Researcher: What surface does this minibinder cover? The target is a CIA30 family protein from the FCB group, possibly just one domain of it.

Target: MVRFLFTTCLTLATVDATEPIALIDGRSPQPWRIVNDGVMGGQSQSRLSLREDYYQFKGYLSLANNGGFASVRSQTPIADLSGYKGVVLRVRGDGRSYKLRFRAGRRMDGVAHEARFDTRPETWVEIEILFDTFRPVWRGRLVGGAGPLDASRLRQIGLMVADGQEGPFALDLAWVRAYR

Starting binder: NDEEYVREFNKYYNLFFRAYKNSEDDDFEEENLMQKYAEKMAKIVKESKSKEYYEILYAIFKAFFI

Modeller: It covers strands, loops and a short helix, where exposed hydrophobic residues such as the target's V39, M40 and M108 lie among many arginines. The binder meets them mainly with its second and third helices. All structures and binding effects here come from computation, not measurement.

Researcher: What does the first trial, F to V at position 61 in the binder's third helix, do?

Modeller: Predicted binding is stronger, so V61 is kept. Valine still rests on target V39 and M40 but gives up F69, which the binder's I66 now reaches. The smaller side chain may let the end of the chain settle closer.

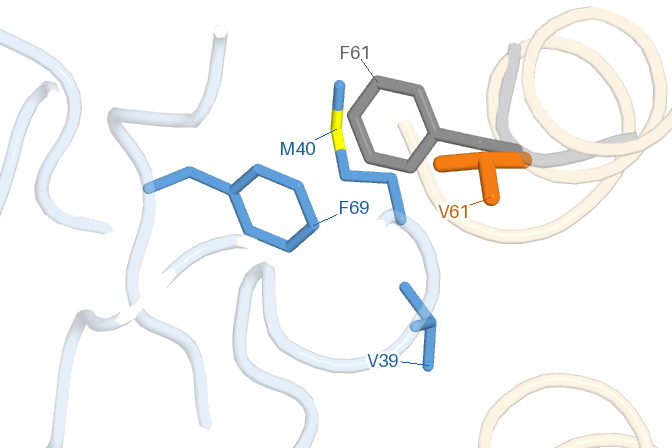
F to V at position 61 beside target V39, M40 and F69, with the old side chain gray, the new one orange and target residues blue. Here and below, any dashes link polar atoms that lie close in one sampled model; the discussion ignores those that don't recur across predictions.

Researcher: With V61 in place, what about F to M at position 28, in the second helix?

Modeller: Computed binding goes down sharply. The phenylalanine lies against target Q75, T76 and Q156, whereas methionine only grazes the surface. A flat ring seems to suit this polar patch better than a flexible chain, and F28 stays.

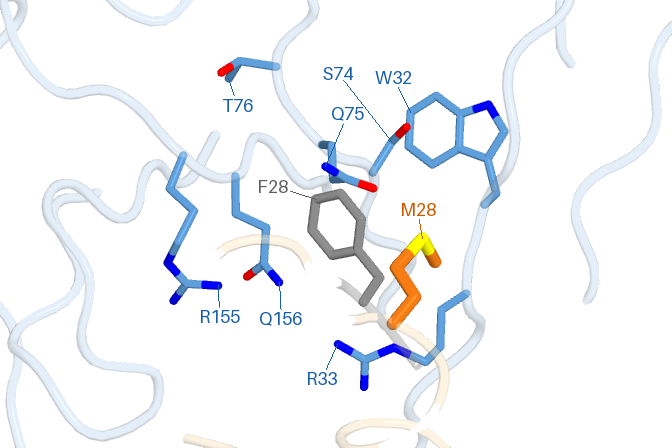
F to M at position 28, near target Q75, T76 and Q156.

Researcher: And D to G at loop position 25, together with E to Y at position 31 in the second helix?

Modeller: The pair comes out behind in the prediction and is dropped. Glycine largely loses the aspartate's contact with target R106. Tyrosine keeps M108 and hydrogen-bonds to R73, but forfeits the glutamate's salt bridge to R155 and hydrogen bond to Q156. Either replacement could be responsible.

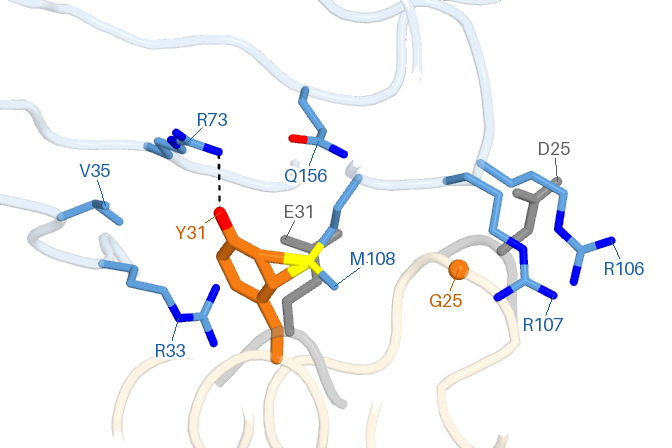
E to Y at position 31 and D to G at position 25, with target R73, R106, M108 and Q156.

Researcher: What happens with F to N at position 64, in the third helix?

Modeller: Predicted binding is reduced, so F64 remains. Its ring sits against target M108 and D109, while asparagine makes only glancing contacts. The binder's E31 and M34 also lose M108, suggesting that the ring holds a small cluster together around that methionine.

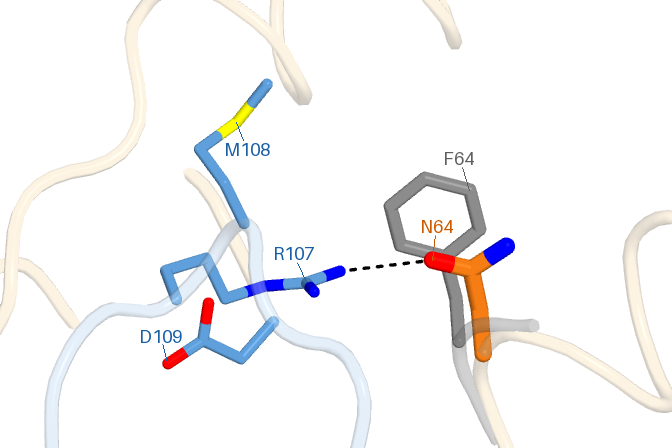
F to N at position 64, beside target M108 and D109.

Researcher: How about E to K at position 31?

Modeller: Predicted binding is much weaker, and the glutamate stays. Lysine still touches target M108 but loses the bonds to R155 and Q156. A positive charge is probably unwelcome among these arginines.

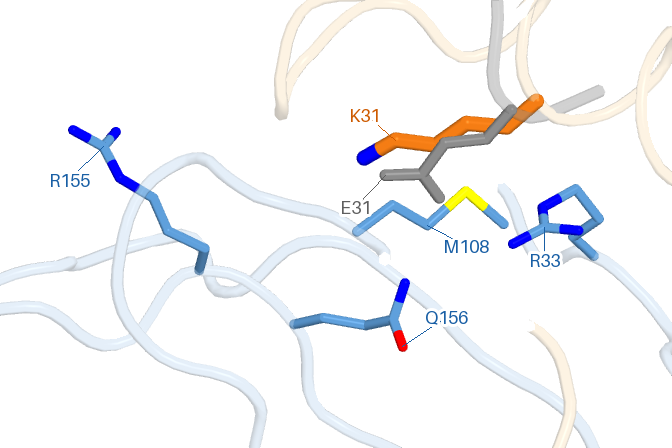
E to K at position 31, with target R33, M108, R155 and Q156.

Researcher: Further along that helix, what does Q to R at position 35 do?

Modeller: Computed binding falls, so it is not adopted. Glutamine fits against target R33 and V35 and hydrogen-bonds to the backbone of I34. Arginine merely brushes this strand, perhaps because it is too long for the same fit.

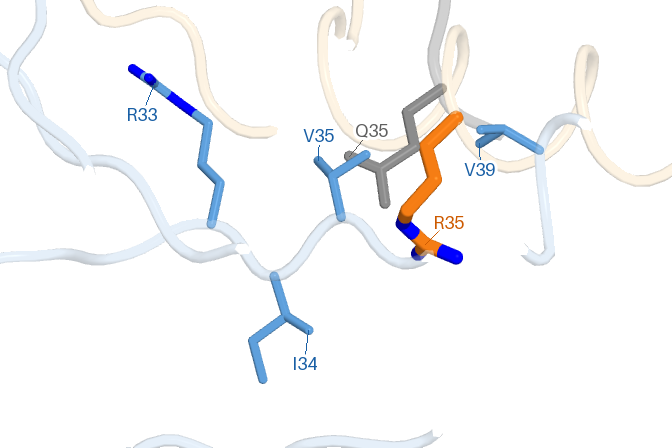
Q to R at position 35, near target R33, I34 and V35.

Researcher: What about F to L at position 28 with F to E at position 64?

Modeller: This falls far behind the best design so far in the prediction. Leucine has a backbone hydrogen bond to target R33 but loses the ring's packing, and glutamate gives up M108 and D109. The shares cannot be separated, though losing either ring alone was already costly. Neither replacement is kept.

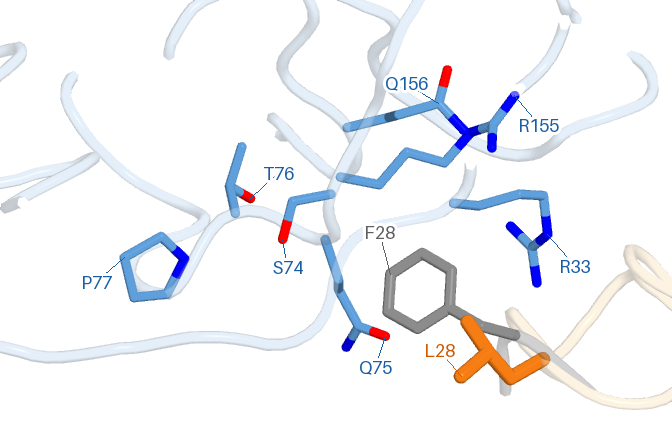
F to L at position 28, with target R33, Q75, T76 and Q156.

Researcher: And Y to E at position 58, in the third helix, plus I to W at the terminal position 66?

Modeller: Predicted binding is greatly reduced, and both are discarded. Glutamate nearly loses the tyrosine's contact with target M40. Tryptophan keeps F69 and the backbone bond to R101 while adding M40 and M160. A charge beside hydrophobic M40 may be the problem, or the bulky ring may crowd the site.

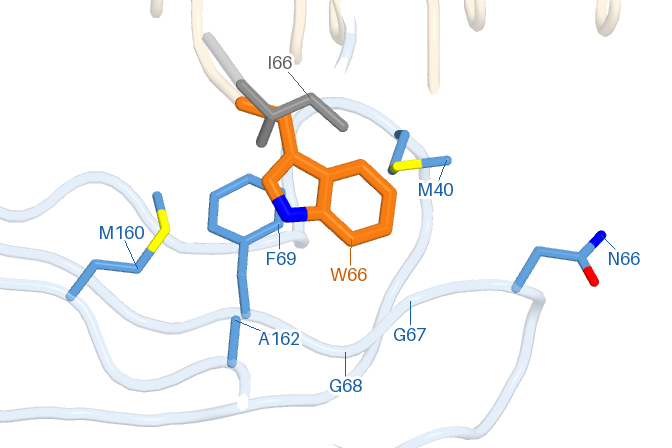
I to W at position 66, beside target M40, F69 and M160.

Researcher: What comes of K to R at position 62, also in the third helix?

Modeller: Predicted binding is essentially unchanged, so lysine stays. Both side chains lie along target R139, and the arginine also nears the like charge of R141. One long, positive residue seems to serve about as well as the other.

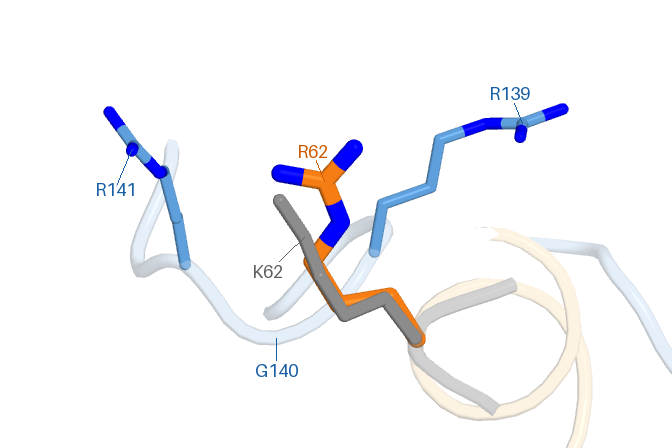
K to R at position 62, near target R139 and R141.

Researcher: What about F to Y at position 28 with F to N at position 64?

Modeller: Computed binding drops steeply, and the pair is set aside. Tyrosine keeps target Q75 and T76 and hydrogen-bonds to the backbones of T76 and R155, but loses Q156. Asparagine again gives up M108 and D109. Since N64 alone cost less, the tyrosine probably adds harm despite its new bonds.

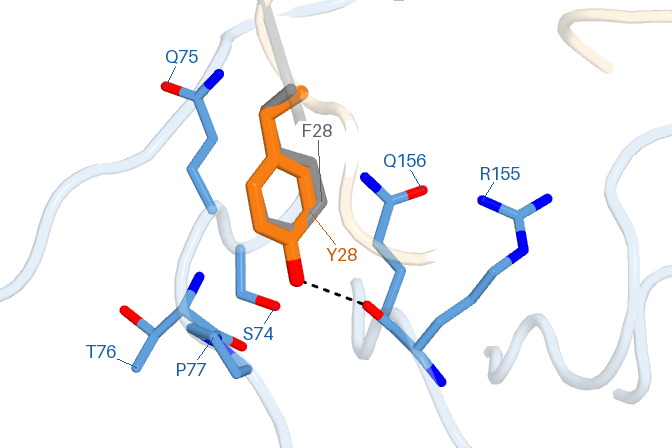
F to Y at position 28, with target Q75, T76, R155 and Q156.

Researcher: And F to R at position 64?

Modeller: Predicted binding is far weaker, so F64 stays. Arginine makes a backbone hydrogen bond to target R103, but loses the packing on M108 and D109 and brings its charge close to R73 and R103. Repulsion may compound the loss of the ring.

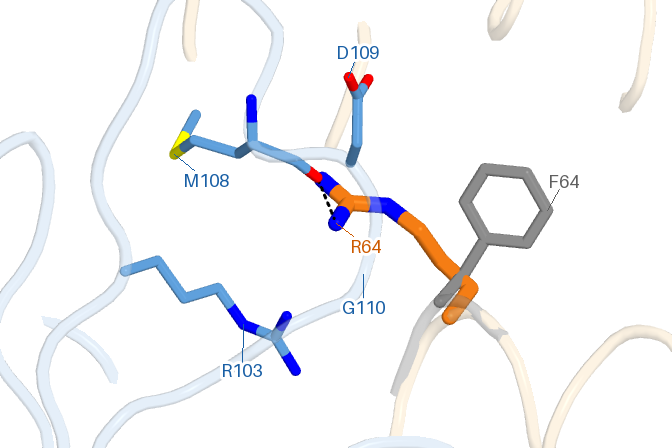
F to R at position 64, near target R103, M108 and D109.

Researcher: How does E to I at position 39, in the second helix, fare with K to Y at position 62?

Modeller: Predicted binding is improved, and both are carried forward. Isoleucine touches target V39, as glutamate did, while tyrosine has less contact with R139 than lysine had. The contacts do not explain the gain. A hydrophobic partner for valine or less positive charge near arginine could help, but neither replacement is isolated.

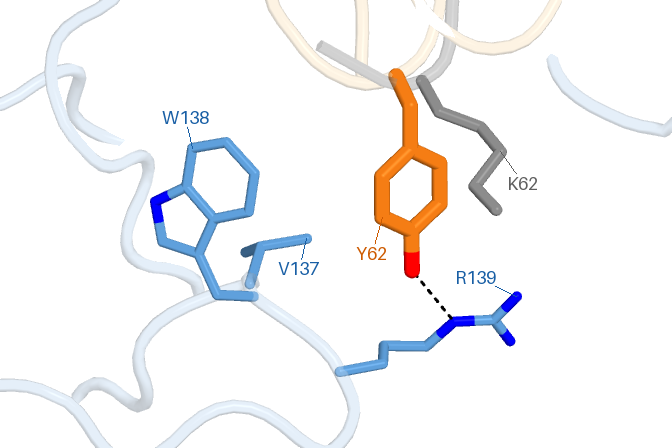
K to Y at position 62, beside target V137, W138 and R139.

Researcher: From that design, what about D to L at position 25 and E to M at position 31?

Modeller: Computed binding goes down, so both acids remain. Leucine loses target R106 and finds no lasting partner. Methionine touches R33 but cannot make the salt bridges that glutamate now forms with R33 and R155. Removing negative charge plausibly hurts, though the two effects are mixed.

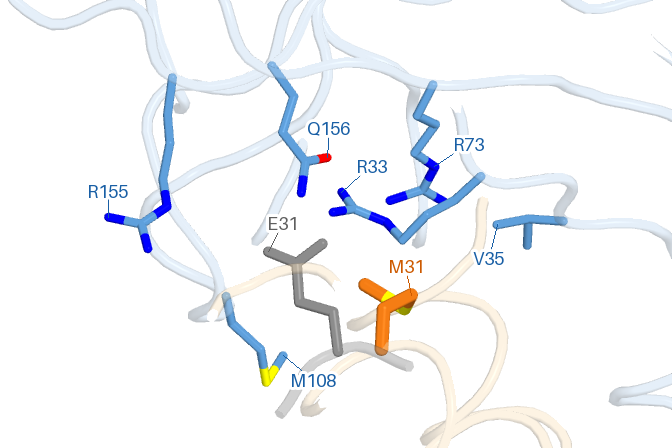
E to M at position 31, with target R33, M108, R155 and Q156.

Researcher: What does Q to W at position 35 do?

Modeller: It comes out far behind in the prediction and is dropped. Glutamine bonds to the backbone of target I34 and touches V35, but tryptophan's placement is too uncertain to describe its contacts. As with arginine, extra bulk may not fit.

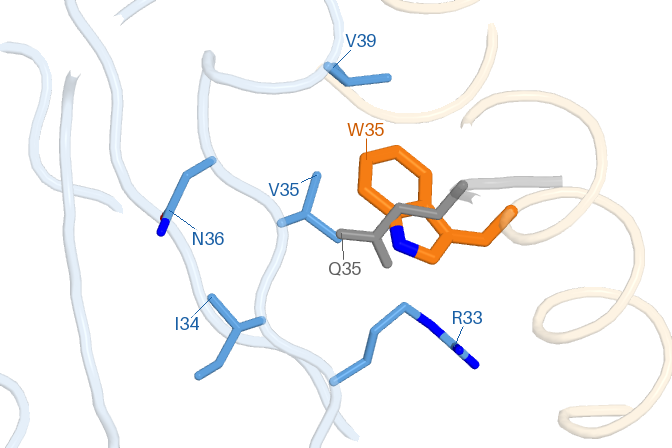
Q to W at position 35, near target I34, V35 and V39.

Researcher: And A to R at position 63, in the third helix?

Modeller: Predicted binding is stronger, and R63 is kept. Alanine hardly reaches the target, whereas arginine lies against D109, forms a salt bridge with it and adds a backbone hydrogen bond to R103. Here a positive charge has an acidic partner, which likely explains the gain.

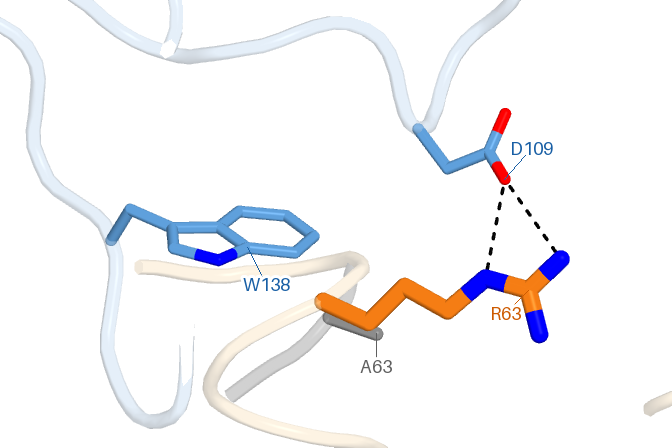
A to R at position 63, beside target D109 and W138.

Researcher: Which design is best overall?

Modeller: The one carrying I39, V61, Y62 and R63. Its predicted binding is far stronger than that of the starting design, and its interface is modelled with confidence.

Final binder: NDEEYVREFNKYYNLFFRAYKNSEDDDFEEENLMQKYAIKMAKIVKESKSKEYYEILYAIVYRFFI

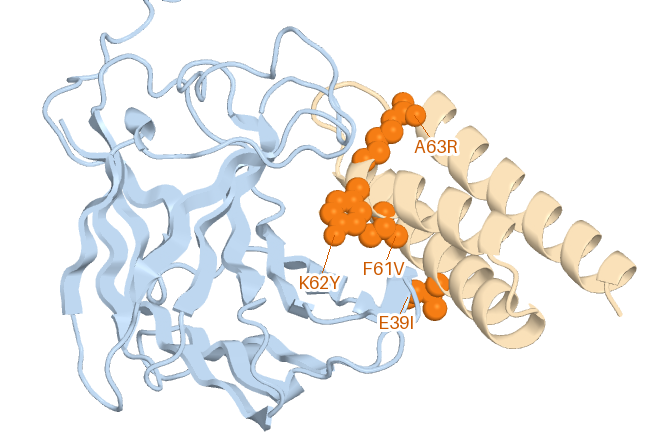
The final complex, with the target pale blue, the binder pale orange and side chains that differ from the start as orange spheres.

Researcher: So what does this target want from a binder?

Modeller: The predictions favor phenylalanine at binder position 28, against target Q75 and Q156, and at 64, against M108 and D109. They favor glutamate at 31 for R33 and R155, glutamine at 35 for the backbone of I34, a compact hydrophobic residue at 61 for V39 and M40, and arginine at 63 for D109. The binder's I39 and Y62 are supported only as a pair, and D25, Y58 and I66 are only ever replaced in combination.

The predictions argue against replacing either phenylalanine, enlarging position 35, or putting positive charge at 31 or 64, where it faces the target's arginines.